# Reading substitutions in a nanobody against a DUF2922 protein

The target is a DUF2922 domain-containing protein from Schwartzia succinivorans.

Target sequence, possibly one domain of the protein: MTDTLKMTFNLEDGKTTSISLASPKESITAEEVKPVMENIITKEAILVKGQKAVSIKDAVVRTVEEHKLF

Starting nanobody, numbered sequentially along the chain: QVQLVESGGGLVQPGGSLRLSCAASGSISDLFSVGWYRQAPGEQRESVASMSILKPDTYADSVKGRFTISRDNAKNTVALQMNSLKPEDTAVYYCHALTFGPYGLEHYWGQGTQVTVSS

Here is the predicted structure of the unmutated complex.
């Protein structure tokens, strides 16, 4: 079973982009994620085709489980 | 830029304890992760303990149950409590931090503090 935290941002031009983090904390909360996403915006750590991230859109934890049949 | 300064190293006997401290020039609450590495002579630098906002705290197997990482936001420091010290814990200990920057995660290192456990 693998978990990935996907953090999605709005860009200046109205498009979106995402950053994914492998193996986040179990039971991670919005209160833990939002300040990190705001810090990413403040540090201007995202630049896509000249466009900066300007706001948070969402964050999801995606869980994938595989059952090997052979 | 983040500046990291370690303190608290020294000479102790086996079974003794030391508490290392790492002071940061910026707010440690803004760091993605912060932790401790160590390097013994002739060896590669290895992770000892780390804490992160979004990822689980980690400890090297060789220090689990003996070492505890903690942060003090009011003092803007990260500490490593080292109990039940062994000669194999002898190394230079470095504070390490990750922060976000324009080209991804940026690594910052302190200058290191020597820990010597007499054999």
């Amino acid at each position: 079973m693998t978990d990935t935290l996907k953090m999605t941002f709005n860009l200046e031009d109205g498009k979106t982009t995402s950053i994914s983090l492998a193996s986040p904390k179990e039971s991670i909360t919005a209160e833990e994620v939002k300040p990190v996403m705001e810090n990413i915006i403040t540090k201007e750590a995202i630049l896509v085709k000249g466009q900066k991230a300007v706001s948070i859109k969402d964050a999801v934890v995606r869980t994938v489980e595989e059952h090997k049949l052979f | 830029q983040v500046q990291l300064v370690e303190s608290g190293g020294g000479l102790v006997q086996p079974g003794g304890s030391l508490r290392l401290s790492c002071a940061a020039s910026g707010s440690i609450s803004d760091l993605f992760s912060v932790g401790w590495y160590r390097q013994a002579p002739g060896e590669q630098r290895e992770s000892v303990a780390s804490m992160s906002i979004l990822k689980p705290d980690t400890y090297a197997d060789s220090v689990k149950g003996r070492f505890t990482i903690s942060r003090d936001n009011a003092k803007n420091t990260v500490a490593l409590q080292m109990n039940s010290l062994k000669p194999e814990d002898t190394a230079v200990y470095y504070c390490h931090a990750l922060t976000f920057g324009p080209y991804g995660l940026e690594h910052y290192w302190g200058q290191g503090t020597q820990v010597t456990v007499s054999s």

All structures and binding effects here are computed predictions that only experiments could confirm.

## Design 1: L54I+G101L

Carrying L54I+G101L, the modelled complex appears far less stable than that of the parent sequence, here the starting nanobody.

In the parent, Leu54 of CDR2 nestles among the target's Met7, Leu21, Ile28, Val33 and Val36, and its backbone hydrogen-bonds to that of Lys25. Gly101 of CDR3 only grazes target Ala45. The variant has no reliable pose from which to read new contacts. Isoleucine branches closer to the backbone than leucine and may fit the pocket poorly, but added bulk at 101 could also be responsible.

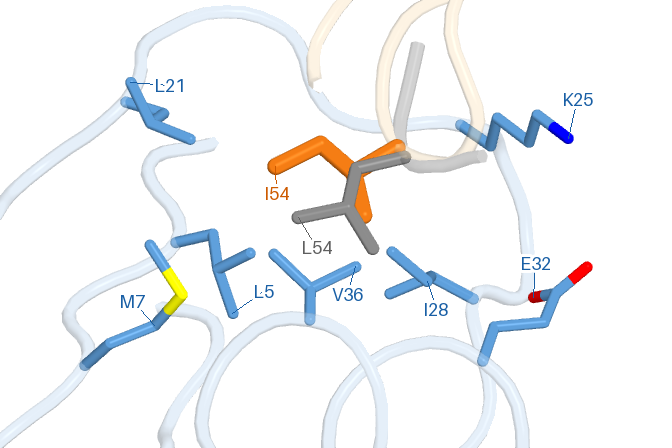
L54I with target residues including Met7, Leu21, Ile28 and Val36, showing the old side chain in gray, the new one in orange and the target's residues in blue. Only one of the repeated predictions is pictured each time, with dashes for its possible hydrogen bonds; the text counts only contacts that most of the models share.

## Design 2: D30Y

The predicted consequence of D30Y is greatly weakened binding.

Asp30 of CDR1 makes only glancing contact with Asn39 on the target's helix, and with tyrosine there the binder cannot be placed with confidence. So faint a contact does not explain the loss, though trading a small acid for a large ring might disturb the loop.

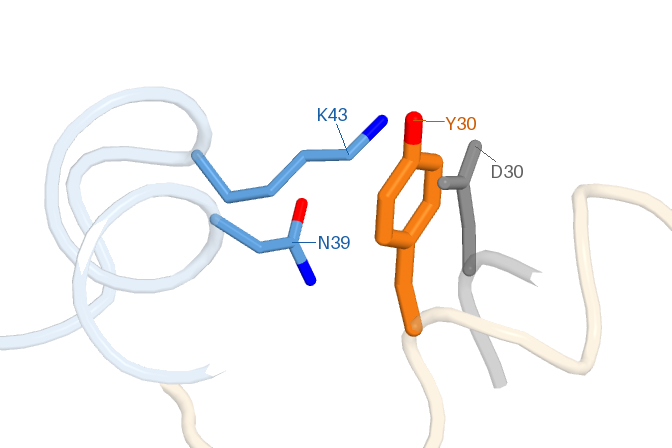
D30Y with target Asn39 and Lys43.

## Design 3: L54K+G101Y

Following L54K+G101Y, the binder is expected to hold the target far less tightly.

Again no dependable pose emerges. Lysine would bring a charge into the hydrophobic pocket that Leu54 fills, which is usually costly, while tyrosine adds a ring where Gly101 skims target Ala45. Either could account for the result.

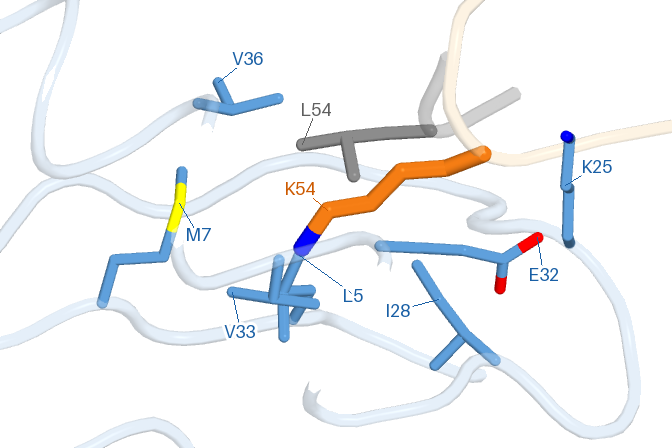
L54K, laid onto the parent's pose, with target residues including Met7, Ile28, Val33 and Val36.

## Design 4: F100L

With F100L, the predicted complex looks much less stable than the parent's.

Phe100 of CDR3 rests against Val36 and Ile40 of the target's helix and Ala45 in the loop beyond it. The leucine variant yields no trustworthy pose. Since leucine is also hydrophobic, this surface probably needs the size or flat shape of the ring.

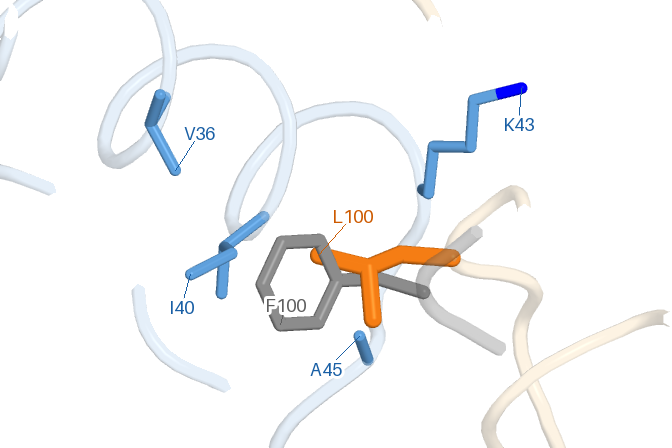
F100L with target Val36, Ile40, Lys43 and Ala45.

## Design 5: L54V

The computed consequence of L54V is sharply weakened binding.

The model finds no convincing pose, and this time position 54 is changed alone. Valine is shorter than leucine and, like isoleucine, branches beside the backbone. All the replacements so far are consistent with a pocket that wants an uncharged side chain of leucine's reach and shape.

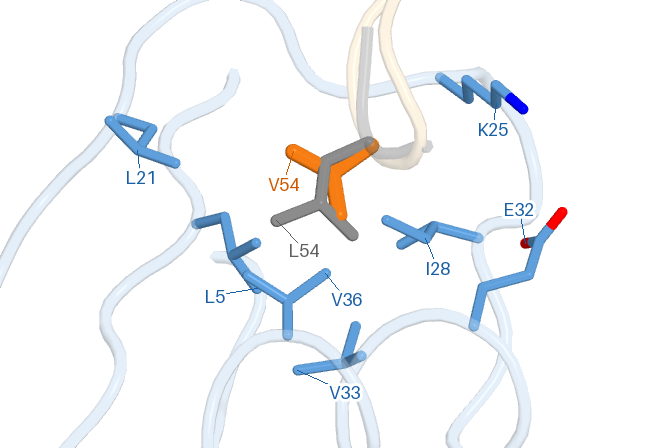
L54V with target residues including Leu21, Ile28, Val33 and Val36.

## Design 6: G101A

Following G101A, the binder is predicted to grip the target more tightly.

Where glycine grazed target Ala45, alanine brushes Lys43, Glu44 and Ala45. The larger changes occur nearby in CDR3: Phe100 gains contact with target Asn39, while Tyr103 forms a backbone hydrogen bond with Glu44 and leans on Leu47. Alanine restricts the backbone more than glycine, so it may settle the loop into a shape that suits the target. This design becomes the parent sequence.

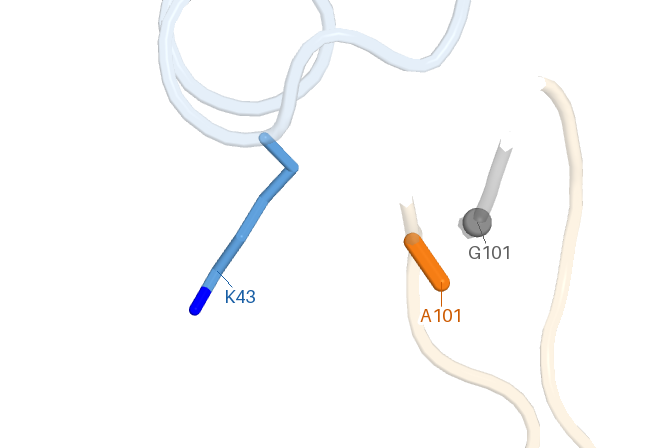
G101A with target Lys43.

## Design 7: K55M

Carrying K55M, the modelled complex appears about as stable as the parent's.

Lys55 of CDR2 lies against target Leu21 and hydrogen-bonds to the backbone of Ala22. Methionine gives up these interactions and only skims the target from Ala22 to Lys25. The lysine's contacts therefore seem dispensable, perhaps because water can satisfy its amino group just as well. The parent sequence keeps Lys55.

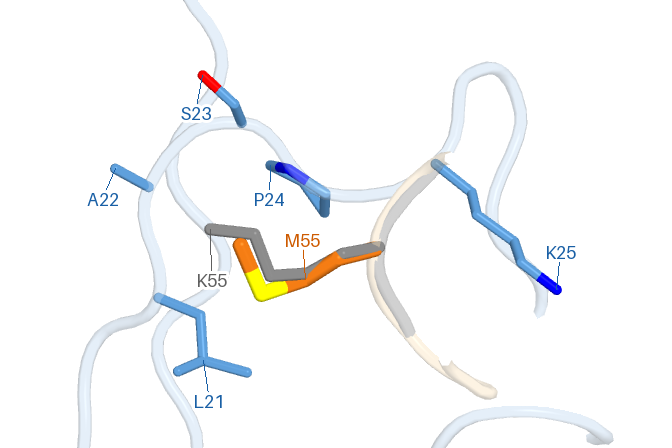
K55M with target Leu21, Ala22, Ser23, Pro24 and Lys25.

## Design 8: K55M+P56R

The predicted consequence of K55M+P56R is strengthened binding.

Pro56 of CDR2 rested on target Lys25. Arg56 instead forms a salt bridge with Asp3 on a target strand and a backbone hydrogen bond with Ser23. Met55 now lies against target Leu21 and Leu54 extends its contacts to Leu5, although Phe100 loses Asn39.

Because K55M alone was neutral, the gain probably comes from arginine or from its pairing with methionine. Arginine supplies both a positive charge and the backbone NH that proline lacks. Both substitutions enter the parent sequence.

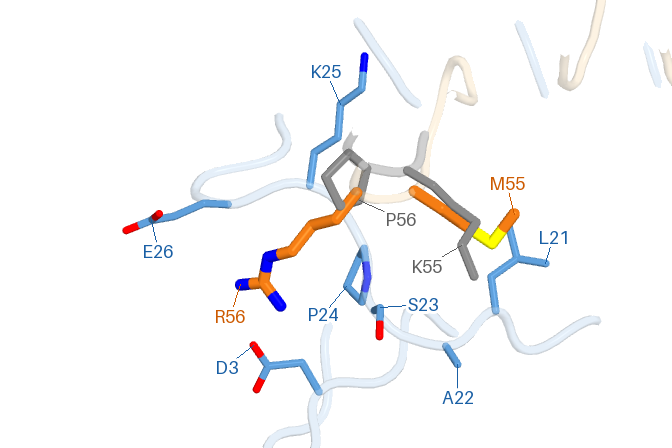
K55M+P56R with target residues including Asp3, Leu21, Ser23 and Lys25.

## Design 9: F32Y+M55Y

Following F32Y+M55Y, the binder is expected to hold the target about as tightly as the parent sequence does.

Phe32 of CDR1 sits against target Leu21, which Tyr32 barely reaches. Tyr55 keeps methionine's contact with the same leucine. Elsewhere, the backbone hydrogen bond between binder Ile53 and target Lys25 disappears, as does Leu54's contact with Ile28. The rings seem tolerated together, though opposing effects could be cancelling. Neither is kept.

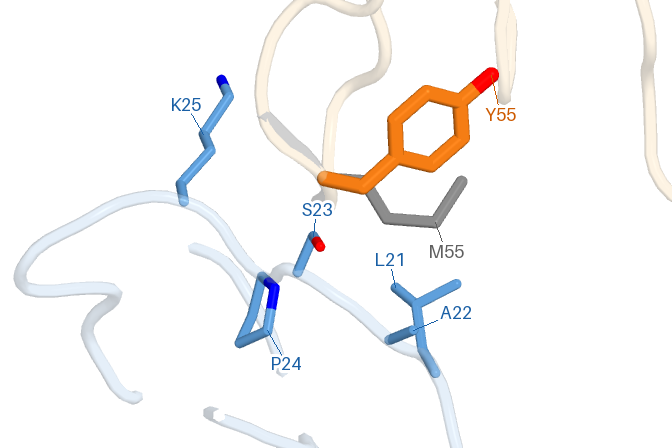
M55Y with target Leu21, Ala22, Ser23, Pro24 and Lys25.

## Design 10: T99D

With T99D, the predicted complex looks about as stable as the parent's.

Thr99 of CDR3 has no consistent contact with the target, whereas Asp99 forms a salt bridge with Lys43 at the end of the helix. Charged groups must shed water to pair, which may offset their attraction here. The parent sequence is unchanged.

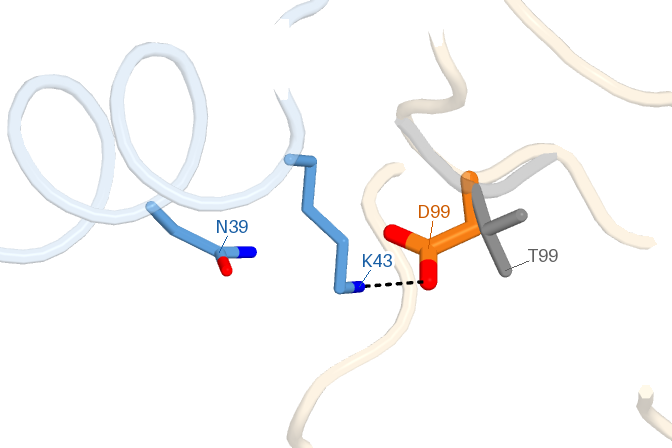
T99D with target Asn39 and Lys43.

## Design 11: I53L+T99D

The computed consequence of I53L+T99D is strengthened binding.

Like the isoleucine it replaces in CDR2, Leu53 touches target Val36 and makes a backbone hydrogen bond with Lys25. Asp99 again pairs with target Lys43, and binder Phe32 now reaches Val36 too.

T99D alone was neutral, which points to Leu53 or the combination. Its own contacts do not explain the gain, but its different branching may let neighbors close around Val36. Both substitutions are carried into the parent sequence.

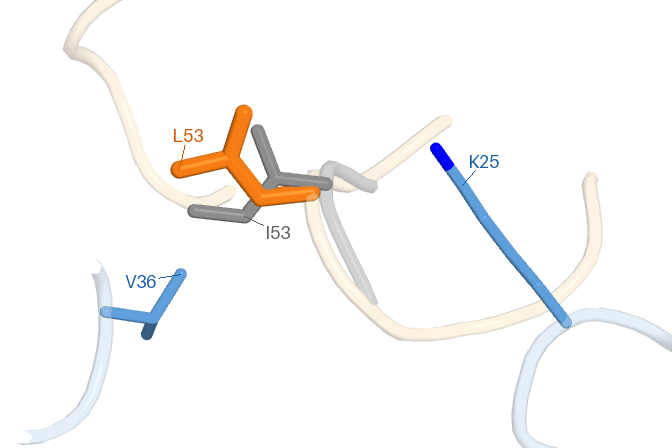
I53L with target Lys25 and Val36.

## Design 12: F32Y+R56F

Following F32Y+R56F, the binder is predicted to hold the target much less tightly.

Tyr32 only brushes target Leu21 and Val36, where phenylalanine sat snugly. Phe56 lies along the target loop from Ser23 to Glu26, without arginine's salt bridge to Asp3 or backbone bond to Ser23. Met55 also loses Leu21.

F32Y was tolerated in design 9, so suspicion leans toward R56F, which sets a nonpolar ring against a largely polar loop. That design had a different parent and partner substitution, however, so the cause remains uncertain. Both are dropped.

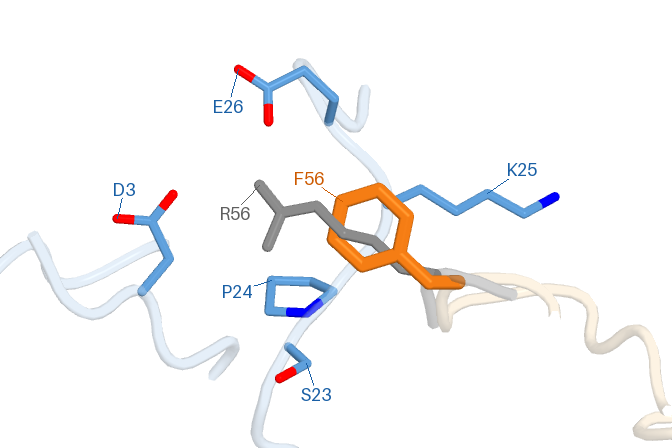
R56F with target Asp3, Ser23, Pro24, Lys25 and Glu26.

## Design 13: L53G+G104N

Carrying L53G+G104N, the modelled complex appears less stable than the parent's.

Gly53 keeps the backbone bond to target Lys25 but has no side chain to cover Val36. In CDR3, Gly104 made a backbone hydrogen bond with target Ala45, which Asn104 merely grazes. Phe32 also loses target Val36, and Arg56 its salt bridge with Asp3. Lost packing and altered loop geometry are both plausible causes, and the parent sequence stands.

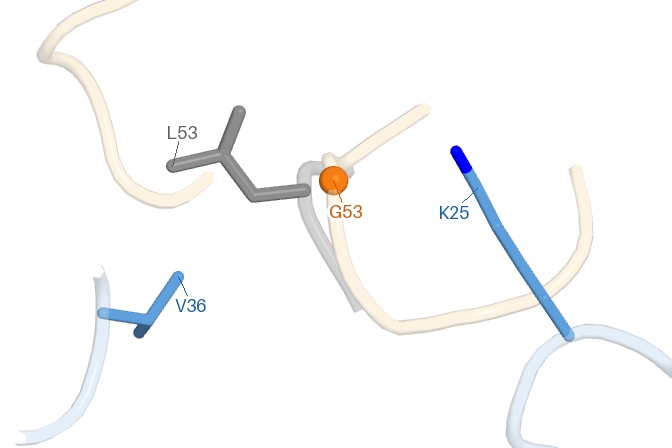
L53G with target Lys25 and Val36.

## Design 14: Y103G

The predicted consequence of Y103G is essentially preserved binding.

Removing this CDR3 ring ends its contact with target Leu47, but the backbone hydrogen bond with Glu44 survives. The ring apparently adds little, and any contribution from this position may come through the main chain. The parent sequence retains Tyr103.

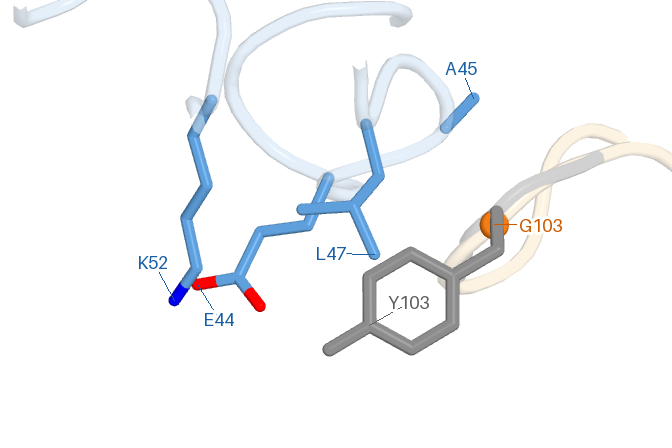
Y103G with target Glu44, Ala45, Leu47 and Lys52.

## Design 15: S52E+M55G

Following S52E+M55G, the binder is expected to grip the target far less tightly.

Ser52 of CDR2 has a backbone hydrogen bond with target Lys25, while Glu52 makes no lasting contact. Gly55 leaves target Leu21 and only skims Ser23 to Lys25. Leu53 loses its bond to Lys25, Phe32 loses Val36, and Leu54 gives up Met7 while gaining Glu32.

These shifts suggest that CDR2 sits differently on the target. A larger, charged residue at 52 or a flexible glycine at 55 could each cause that. Neither is retained.

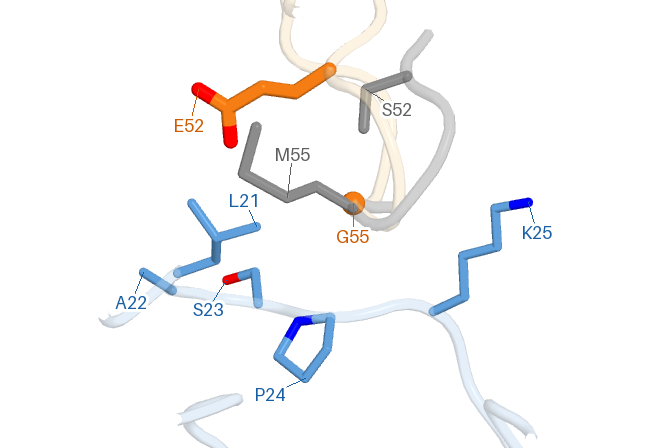
S52E+M55G with target Leu21, Ala22, Ser23, Pro24 and Lys25.

## Design 16: F100M+A101Q

With F100M+A101Q, the predicted complex looks less stable than the parent's.

Met100 keeps phenylalanine's contacts with target Ile40, Lys43 and Ala45, but trades Val36 for Asn39. Gln101 brushes the same residues as alanine, and Phe32 loses Val36. Thinner coverage of Val36 is a plausible cause that would fit the F100L result, although glutamine may contribute. Both substitutions are discarded.

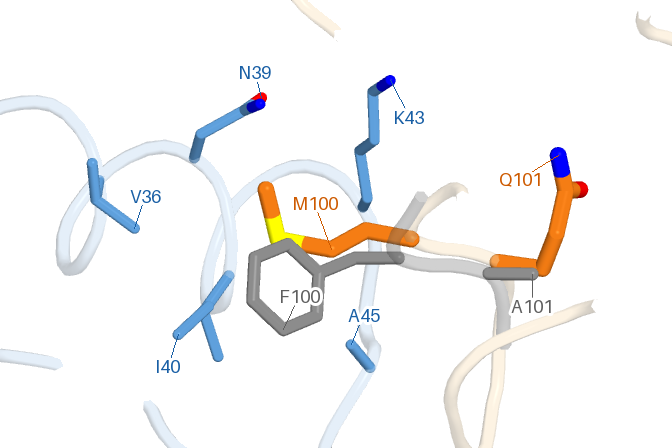
F100M+A101Q with target Val36, Asn39, Ile40, Lys43 and Ala45.

## The resulting nanobody

The best sequence is design 11, which carries I53L+K55M+P56R+T99D+G101A. It has a confidently modelled interface and is predicted to bind far better than the starting nanobody.

Final sequence: QVQLVESGGGLVQPGGSLRLSCAASGSISDLFSVGWYRQAPGEQRESVASMSLLMRDTYADSVKGRFTISRDNAKNTVALQMNSLKPEDTAVYYCHALDFAPYGLEHYWGQGTQVTVSS

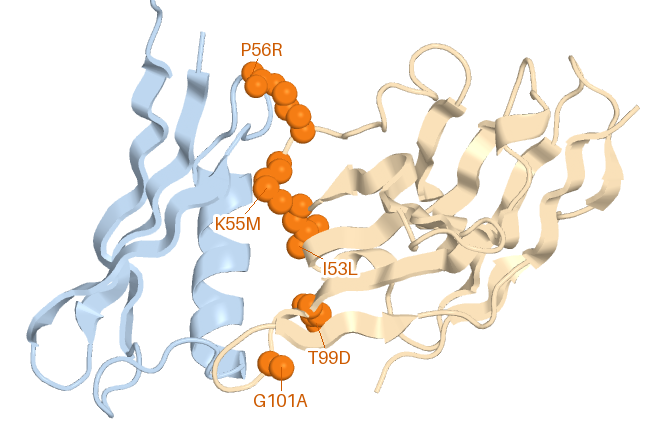
The whole final complex, with the target in pale blue, the binder in pale orange and side chains that differ from the start as orange spheres.

## What this target wants from a binder

The predictions favor an interface built on binder Leu54 and Phe100. Leucine fills the pocket lined by target Leu5, Met7, Leu21, Ile28, Val33 and Val36, while phenylalanine covers Val36, Ile40, Lys43 and Ala45. Binder Leu53 and Phe32 add hydrophobic cover around Val36.

Around this core, the models favor alanine at binder position 101 and arginine at 56, facing target Asp3. Asp99 pairs with target Lys43 but helps, if at all, only alongside Leu53. Backbone hydrogen bonds tie binder residues 52 to 54 to target Lys25, 56 to Ser23, and 103 and 104 to Glu44 and Ala45, so both loops are best kept in shape. Position 55 accepts lysine, methionine or, in the pairing tested, tyrosine, and the ring at 103 is optional.

The clearest things to avoid in the binder are valine at 54, leucine at 100 and tyrosine at 30. The predictions also disfavor designs with isoleucine or lysine at 54, methionine at 100, larger residues at 101, phenylalanine at 56, glycine at 53 or 55, glutamate at 52 or asparagine at 104, though each of these was tested only alongside another substitution.